Interviewer: What is the target, and where does the binder sit?

Designer: It is a MarR-type helix-turn-helix domain protein. Our 70-residue minibinder lays its first and third helices across the target's strands and neighbouring helices. Every structure and binding verdict here is a prediction from a modelled interface, not a measurement.

Interviewer: The target sequence is: MSVEDRFSAALHNTARMWRLALDRRLRDLGVSQAGWVSIAYIAKTQGPLSQGELANLVQVEAATMVSTIDRLEKAGLVLRVASESDRRVKHVVLTPAGEVLYGKVRARADEMRRDILGHIEPEKLAMTADILENIQALIETP

The starting binder is: QKKSAQELIVEALKQFRRMRRNGDFSDEPLDYLEKLLDQVYEKMKETGDKNPQLKKVFKQLKEWLKEARQ

In silico complex, binder last:
Amino acid sequence: MSVEDRFSAALHNTARMWRLALDRRLRDLGVSQAGWVSIAYIAKTQGPLSQGELANLVQVEAATMVSTIDRLEKAGLVLRVASESDRRVKHVVLTPAGEVLYGKVRARADEMRRDILGHIEPEKLAMTADILENIQALIETP
Amino acid sequence: QKKSAQELIVEALKQFRRMRRNGDFSDEPLDYLEKLLDQVYEKMKETGDKNPQLKKVFKQLKEWLKEARQ
């Protein structure tokens, strides 16, 4: 196995395992993985976020995003608002309950990061982050 | 020009978020949030707006404001 093959496999597996580990820590909060991922993206994105943009970020089909947002809105965690420029476009914002839930998600994510990454030398962790950021930049270059 | 009930709710949510991020629950930002919510209530009365999602968010903000002033 080439070092490139090994790196690619490790990247994919780590990202998947990380998401699953966090979902396990969030299971008692009463939202699906798609739910808390959606809430996190809404909370972190500056400015208006359409349902279409959110579907792309979460990497789900449009119909799945609609049903996820329906459930979140019914639970009082998000609100659909019409775009100022095009009333057929719906943006999604967090409610107070959604902000509180995101706070819990963030706190548990912080705990998991400490639990796992605390076993890695800070210099190695910083170098790994730099490498991953460089790879992202290389992918974005046409 | 008067904002819609939805626009006022969005402004109230922005104010709520600012207060939580800054940890600032003093009287001035709380009074501003209350002013926005009073405007939401009056706008919903004027238009007869029955949007259940807006009402739900309005109630959440009112309850939070009540708790914050205790």
């Amino acid at each position: 196995m080439s070092v490139e093959d090994r790196f690619s496999a490790a990247l994919h597996n780590t990202a998947r395992m990380w998401r699953l580990a966090l979902d396990r820590r969030l299971r008692d909060l009463g939202v699906s993985q798609a739910g808390w991922v959606s809430i996190a993206y809404i909370a972190k994105t500056q400015g208006p976020l359409s349902q279409g943009e959110l579907a792309n970020l979460v990497q789900v089909e449009a119909a799945t995003m609609v049903s996820t947002i329906d459930r979140l809105e019914k639970a009082g965690l998000v609100l659909r608002v019409a775009s100022e420029s095009d009333r057929r476009v719906k943006h999604v914002v967090l409610t107070p309950a959604g902000e509180v839930l995101y706070g819990k998600v963030r706190a548990r994510a912080d705990e998991m990061r400490r639990d796992i990454l605390g076993h890695i030398e800070p210099e190695k962790l910083a170098m790994t982050a730099d490498i991953l950021e460089n790879i992202q930049a290389l992918i974005e270059t046409p | 020009q008067k904002k819609s009930a939805q626009e006022l709710i969005v402004e109230a949510l922005k104010q709520f978020r600012r207060m939580r991020r800054n940890g600032d629950f003093s009287d001035e930002p709380l009074d501003y949030l209350e002013k926005l919510l009073d405007q939401v209530y009056e706008k919903m009365k004027e238009t007869g707006d029955k949007n259940p999602q807006l009402k739900k968010v309005f109630k959440q903000l009112k309850e939070w404001l009540k708790e914050a002033r205790q």

Take Gln6Asp+Gln60Asp. In binder helix 1, Gln6 touches target Val81; in helix 3, Gln60 touches target Pro96 and hydrogen-bonds to Thr95 and the Gly76 and Ala97 backbones. Does this cost us any binding?

Designer: No, it gains predicted binding and becomes the incumbent, the design we build on. Asp6 keeps target Val81 and hydrogen-bonds to the Ala82 backbone, while binder Arg20 and Arg21 reach target Val100 and Ala43. These gains may outweigh the bonds lost at position 60, though neither mutation is isolated.

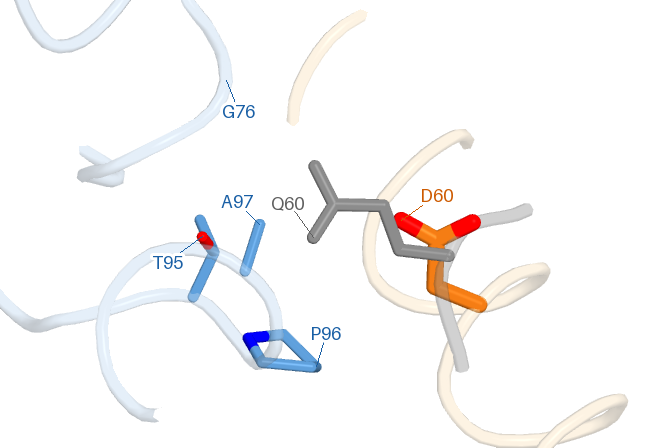
Gln60Asp, with the old side chain gray, the new one orange, and target Gly76, Thr95, Pro96 and Ala97 blue. Dashes in these pictures mark polar contacts in a single prediction; the discussion ignores those that don't recur across predictions.

Interviewer: In helix 1, binder Leu13 rests on target Thr95 and Pro96, and binder Arg17 on target Glu99. Tag Leu13Tyr+Arg17Tyr as better, worse or tie.

Designer: Worse, by a large predicted margin. No reliable placement emerges; perhaps the rings crowd this face of the helix.

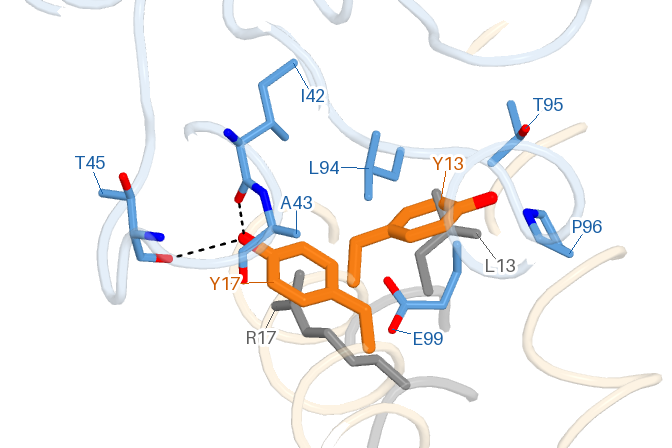
Leu13Tyr+Arg17Tyr near target Thr95, Pro96 and Glu99.

Interviewer: Binder Asp6 bonds to target Ala82; binder Arg21 bonds to the target's Ala43 backbone and salt-bridges Glu99. Would you expect Asp6Ser+Arg21Gln to destabilise the complex?

Designer: Yes, it is likely much less stable. Ser6 only grazes target Val81 and Gln21 has no lasting partner. Binder Arg17 picks up target Ala43, apparently too little compensation for shorter, uncharged side chains.

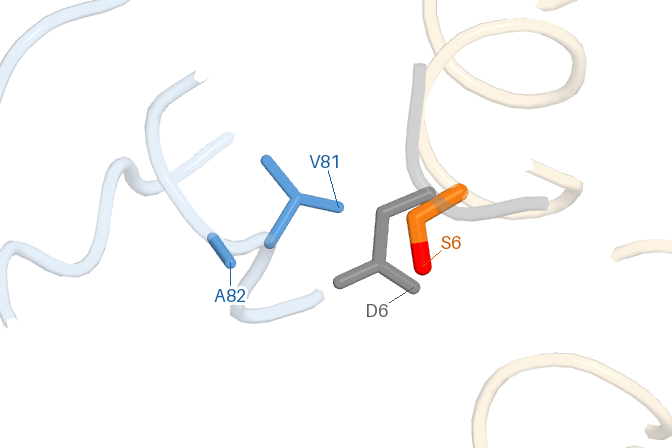
Asp6Ser beside target Val81 and Ala82.

Interviewer: In helix 3, binder Val57 lies against target Leu79 and Thr95, and binder Asp60 skims target Pro96. Will Val57Met+Asp60Gly let the binder engage more strongly?

Designer: No, far less strongly in the prediction, with an uncertain position. Methionine may be too long, or flexible glycine may loosen the helix.

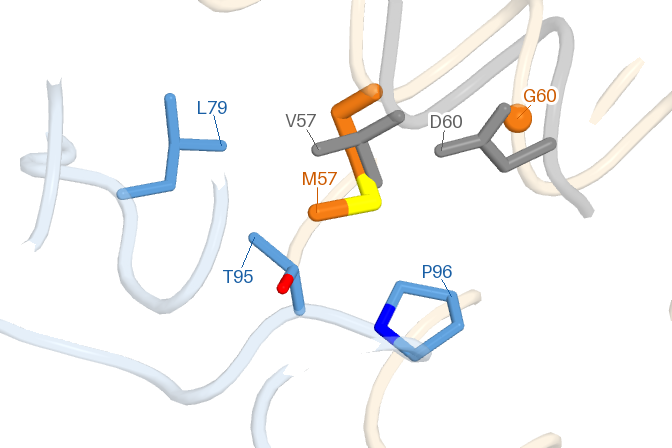
Val57Met+Asp60Gly with target Leu79, Thr95 and Pro96.

Interviewer: Phe16Lys+Arg21Tyr replaces the helix 1 ring covering target Pro96 and Glu99, and the arginine linking target Ala43 and Glu99. Does it cost us anything?

Designer: Yes, a great deal of predicted binding, and the new contacts are unclear. Losing either the nonpolar cover or the salt bridge could be responsible.

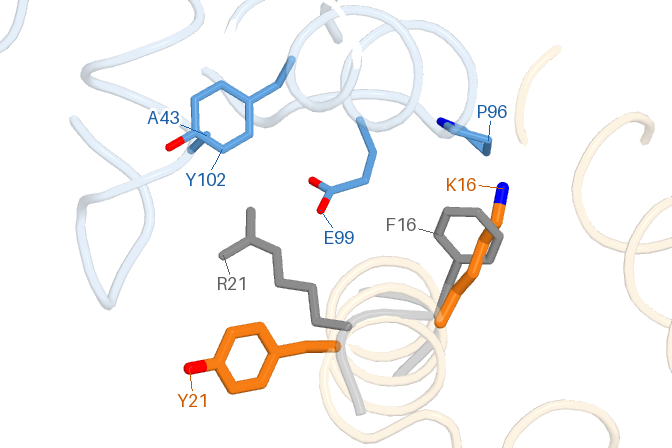
Phe16Lys+Arg21Tyr laid onto the earlier pose, with target Ala43, Pro96, Glu99 and Tyr102.

Interviewer: Binder Glu7, in helix 1, touches the similarly charged target Glu84; binder Gln53, in helix 3, touches target Glu73. Is Glu7Thr+Gln53His better, worse or a tie?

Designer: Better, as computed, and both mutations carry forward. Thr7 hydrogen-bonds to target Glu84, while His53 keeps the contact with target Glu73. Trading repulsion for a hydrogen bond plausibly helps, though histidine may contribute.

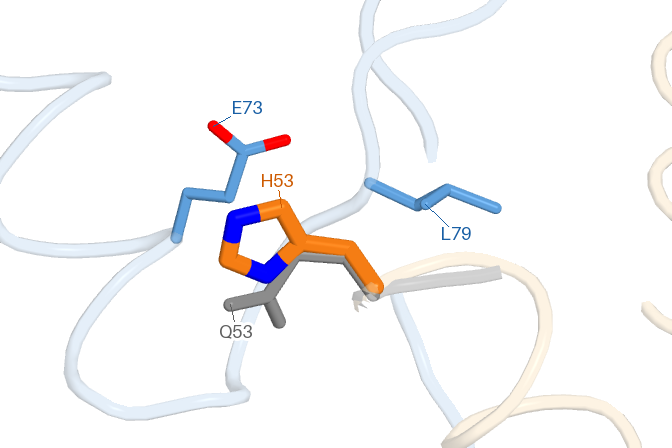
Gln53His beside target Glu73 and Leu79.

Interviewer: Binder Tyr32, in helix 2, has no regular target partner, and His53 touches target Glu73. Would Tyr32Arg+His53Arg destabilise the complex?

Designer: No, stability likely stays about the same, so the incumbent remains. Arg32 is unengaged. Arg53 adds a salt bridge and backbone hydrogen bond to target Glu73, but binder Ile9 leaves target Leu79. Surface charge pairs often gain little because water competes, which may apply here.

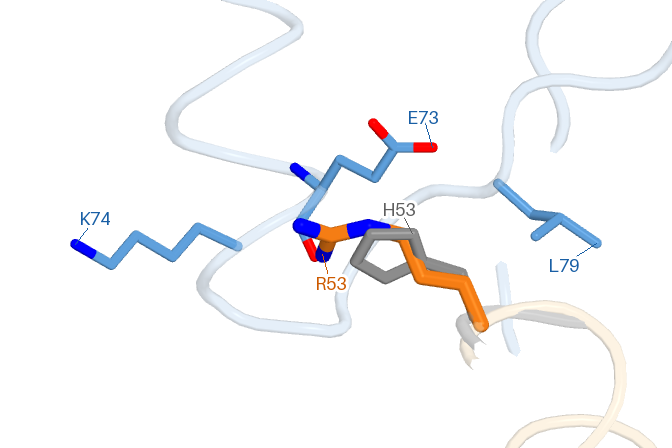
His53Arg with target Glu73, Lys74 and Leu79.

Interviewer: Asp6Ile+Phe16Leu changes the aspartate at target Val81 and Ala82 and the ring over target Pro96 and Glu99. Will the binder engage more strongly?

Designer: No, it is expected to engage far more weakly, and its placement is doubtful. Isoleucine's side chain cannot hydrogen-bond and leucine offers less surface than phenylalanine; either could matter.

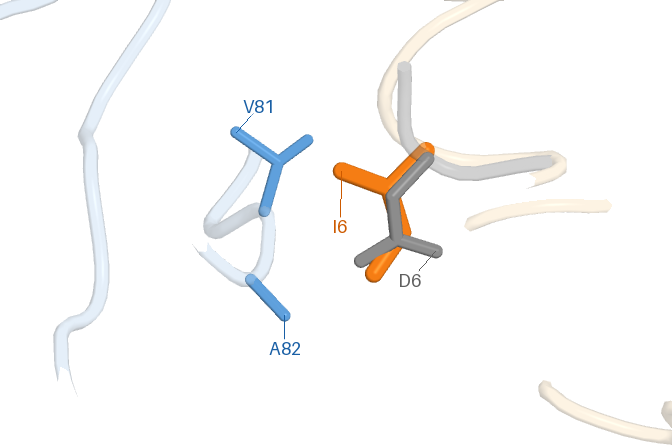
Asp6Ile laid onto the earlier pose, beside target Val81 and Ala82.

Interviewer: Binder Leu13 and Val57 together cover target Leu79, Thr95 and Pro96. Does Leu13Lys+Val57Ala cost us binding?

Designer: Yes, modelled binding drops sharply, leaving no dependable arrangement. This largely nonpolar patch probably suits neither a buried charge nor the gap alanine would leave.

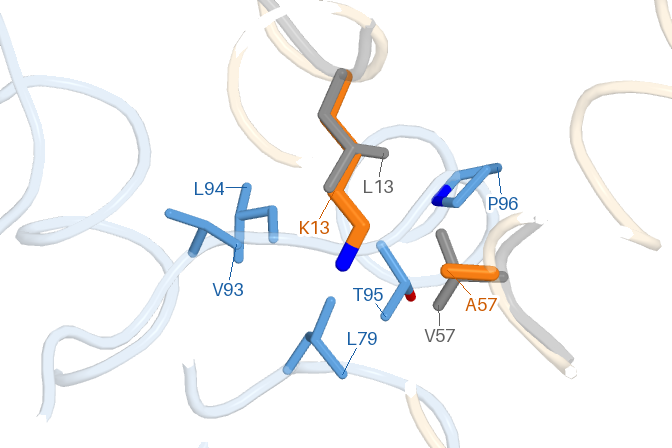
Leu13Lys+Val57Ala laid onto the earlier pose, with target Leu79, Thr95 and Pro96.

Interviewer: Leu13Val+Val57Trp keeps the residues over that same patch hydrophobic. Which tag does it get?

Designer: Far worse, by prediction, with no trustworthy contacts to read. Hydrophobicity alone seems insufficient: valine may fall short at 13, or tryptophan may overfill 57.

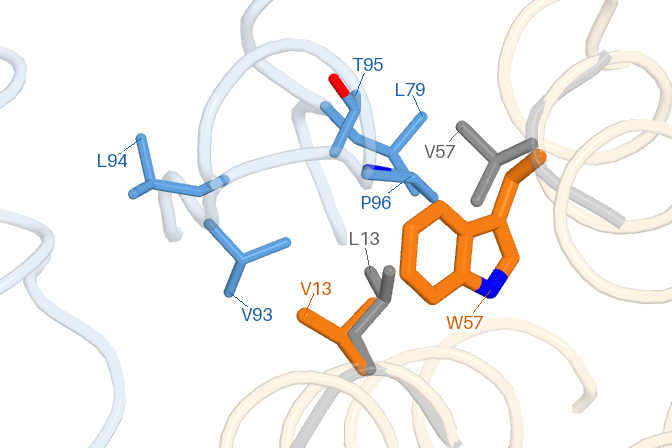
Leu13Val+Val57Trp laid onto the earlier pose, with target Leu79, Val93, Thr95 and Pro96.

Interviewer: Leu13Glu+Arg21Pro replaces the leucine on target Thr95 and Pro96 and the arginine bonded to target Ala43 and Glu99. Would you expect destabilisation?

Designer: Yes, likely severe, and the binder finds no convincing position. Burying glutamate is costly and proline disrupts helices, so both are suspects.

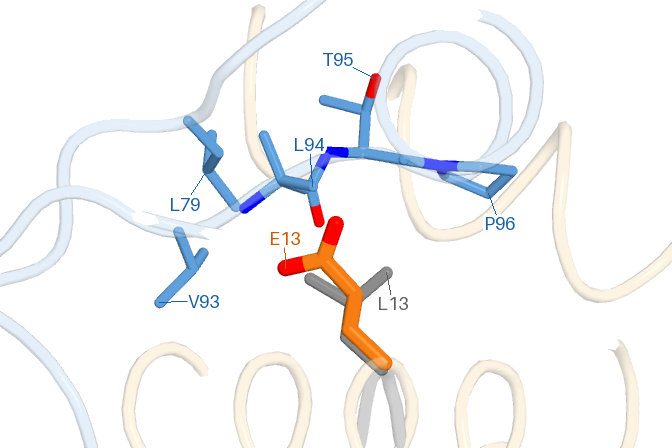
Leu13Glu laid onto the earlier pose, near target Val93, Thr95 and Pro96.

Interviewer: Glu28Ala+Thr47Val alters binder helix 2, where neither residue consistently meets the target. Will it engage more strongly?

Designer: No, about as strongly in the model, so we keep the incumbent. Neither new residue engages the target, which probably explains the tie.

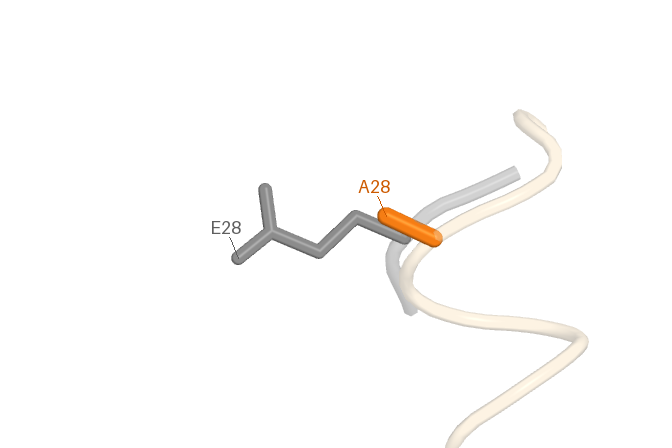
Glu28Ala, with no target residue near enough to draw.

Interviewer: Binder Thr7 hydrogen-bonds to target Glu84, while Asp27 in binder helix 2 lacks a target partner. Does Thr7Ala+Asp27Glu cost anything?

Designer: No cost; predicted binding holds, and the incumbent stays. Ala7 touches target Glu84 without the bond, and binder Glu27 remains unengaged. Removing the negative charge at 7 may therefore matter more than making the hydrogen bond.

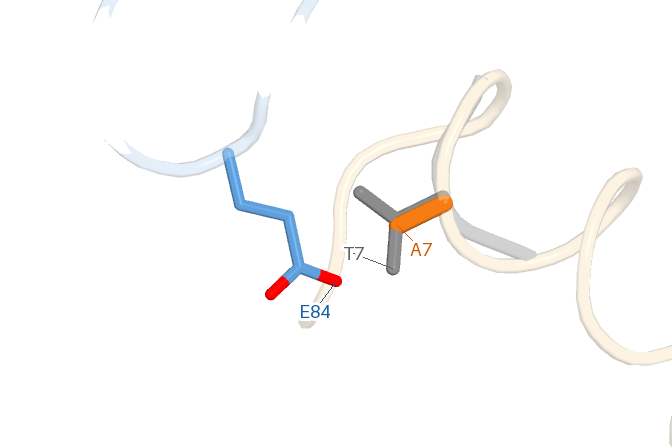
Thr7Ala beside target Glu84.

Interviewer: Binder Asp6 meets target Val81 and Ala82, and binder Leu61, in helix 3, meets target Pro96. Tag Asp6Pro+Leu61Phe: better, worse or tie?

Designer: Worse, in the prediction. Phe61 keeps target Pro96, and Pro6 contacts target Pro48, Val81 and His91, but the binder shifts and loses its hydrogen bonds from positions 6 and 7. The new packing apparently cannot replace them.

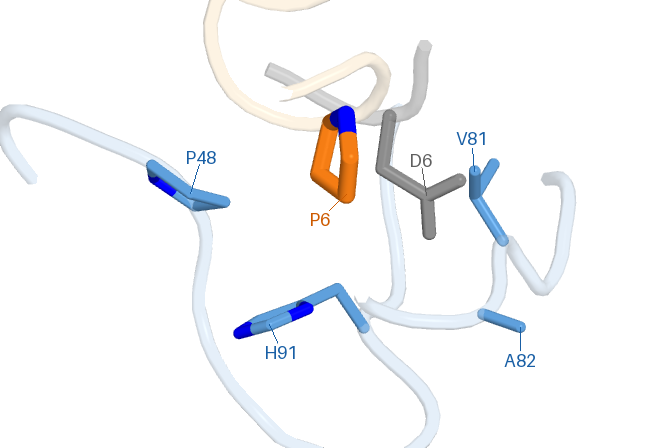
Asp6Pro, with the old binder laid onto the new pose, near target Pro48, Val81, Ala82 and His91.

Interviewer: In binder helix 1, Lys14 has no settled partner and Arg20 touches target Val100. Would Lys14Phe+Arg20Phe destabilise the complex?

Designer: No, the complex is likely stabilised, and this becomes the incumbent. Phe14 lies on the target loop of Gln46, Gly47 and Pro48, and Phe20 covers target Glu99 and Val100. Binder Arg17 gains hydrogen bonds to the target's Ile42 and Thr45 backbones, and binder Leu13 reaches target Val93. Glycine and proline plausibly offer a good seat for a flat ring, though the credit belongs to the mutations jointly.

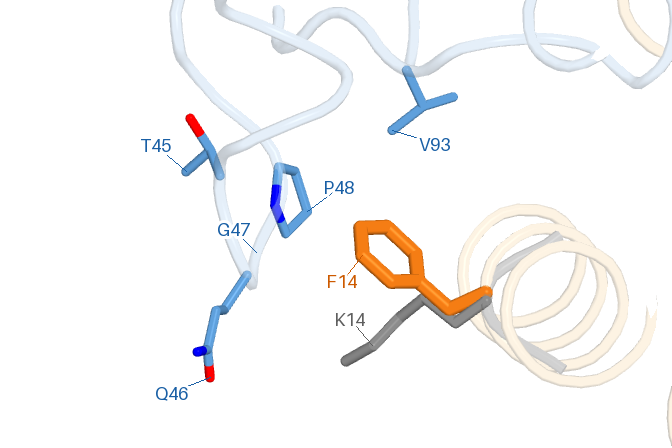
Lys14Phe with target Gln46, Gly47 and Pro48.

Interviewer: Phe14Tyr+Arg17Leu changes the ring on that loop and the arginine joining target Glu99 to the Ile42, Ala43 and Thr45 backbones. Will the binder engage more strongly?

Designer: No, far less strongly, as modelled. Tyr14 keeps target Gly47 and Pro48 but loses Gln46, and Leu17 merely touches target Glu99. Packing by binder Leu13 and Phe20 also thins. Losing arginine's polar network is the likeliest cause, although tyrosine may share the blame.

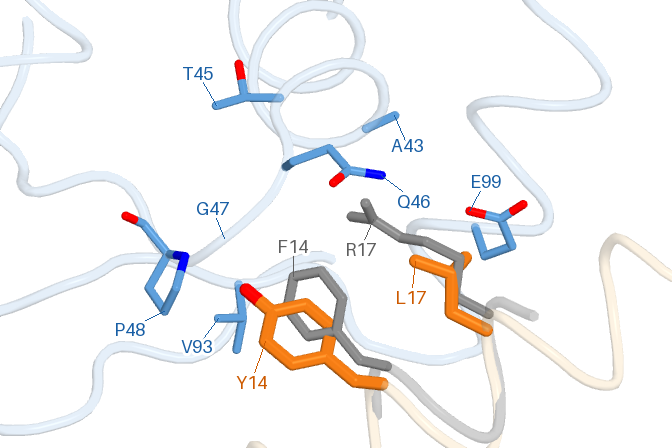
Phe14Tyr+Arg17Leu near target Ala43, Thr45, Gly47, Pro48 and Glu99.

Interviewer: Binder Val10, in helix 1, nestles among target Pro48, Val81 and Val93; binder His53 touches target Glu73. Does Val10Leu+His53Arg cost us binding?

Designer: No, computed binding holds, and the incumbent is unchanged. Leu10 meets the same partners, suggesting room for a slightly larger side chain. Arg53 again salt-bridges target Glu73 without a net gain for the variant.

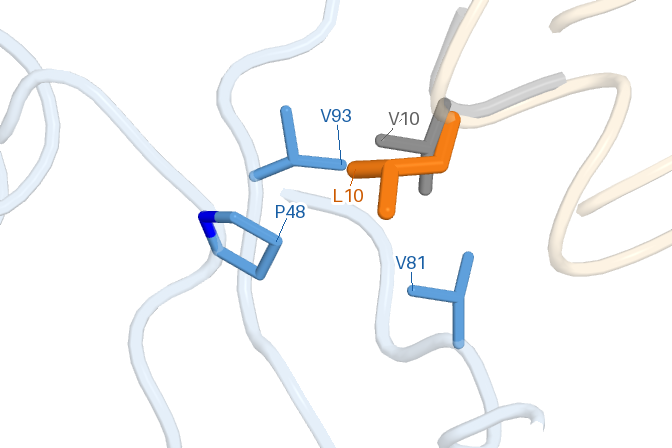
Val10Leu among target Pro48, Val81 and Val93.

Interviewer: Phe14Leu+Arg17Tyr replaces the ring on the target loop and the arginine bonded to the target's backbone and Glu99. Your tag?

Designer: Worse, by prediction. Leu14 only brushes target Gly47. Tyr17 touches target Leu94 and Glu99 and hydrogen-bonds to the Leu94 backbone, probably a poor exchange for the loop packing and arginine's bonds.

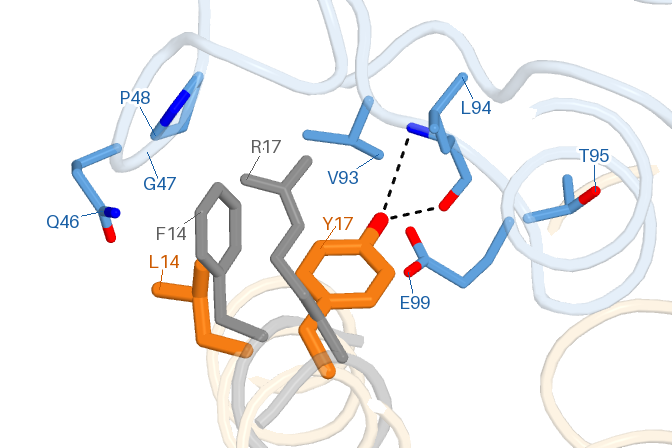
Phe14Leu+Arg17Tyr with target Gly47, Pro48, Leu94 and Glu99.

Interviewer: Binder Asp6 meets target Val81 and Ala82 and now salt-bridges Arg87; binder Phe16 covers target Pro96 and Glu99. Would Asp6Phe+Phe16Pro destabilise the complex?

Designer: Yes, likely by a lot, and the bound arrangement is unresolved. Phenylalanine cannot make aspartate's polar bonds, and proline may kink helix 1.

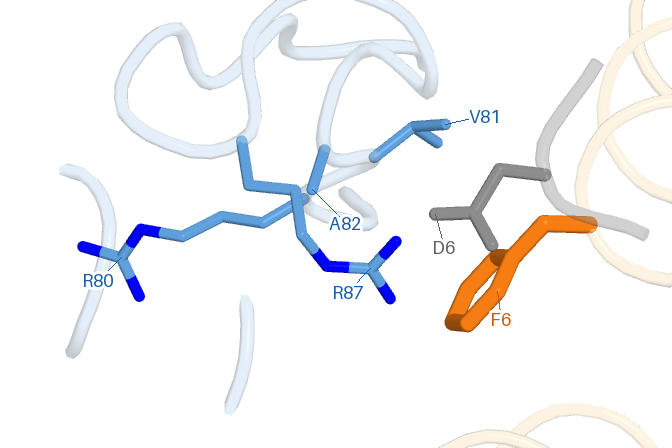
Asp6Phe near target Arg80, Val81, Ala82 and Arg87.

Interviewer: Which design comes out best overall?

Designer: The one carrying Gln6Asp+Glu7Thr+Lys14Phe+Arg20Phe+Gln53His+Gln60Asp. Its predicted binding is far better than the start's, and its interface is modelled with confidence.

Its sequence is: QKKSADTLIVEALFQFRRMFRNGDFSDEPLDYLEKLLDQVYEKMKETGDKNPHLKKVFKDLKEWLKEARQ

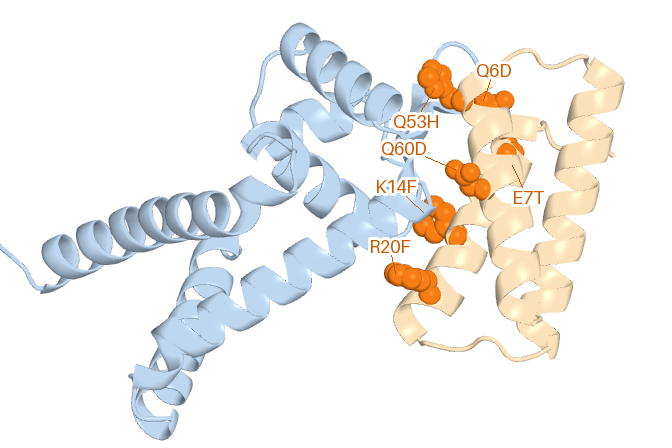
The whole final complex, with the target pale blue, the binder pale orange and side chains that differ from the start as orange spheres.

Interviewer: So what does this target want from a binder?

Designer: The predictions favor a nonpolar centre with polar anchors, carried mostly by helix 1. Binder Val10, Leu13 and Phe16, supported by Ile9, Val57 and Leu61, cover the target surface from Leu79 and Val81 to Val93 and Pro96. Leucine also fits at 10. Phenylalanines at 14 and 20 extend that cover to the target's Gly47 loop and Val100.

At one end, they favor aspartate at binder position 6, facing target Ala82 and Arg87, and a small neutral residue at 7, beside target Glu84. At the other, they favor arginines at 17 and 21, linking target Glu99 to the backbone around Ala43. Binder position 53 accepts histidine or arginine, and the helix 2 changes appear to matter little.

Because the mutations come in pairs, these single-position preferences are inferences. Still, the predictions argue against charging or resizing binder positions 13, 16 and 57, removing the polar anchors, or putting proline or glycine into the contacting helices.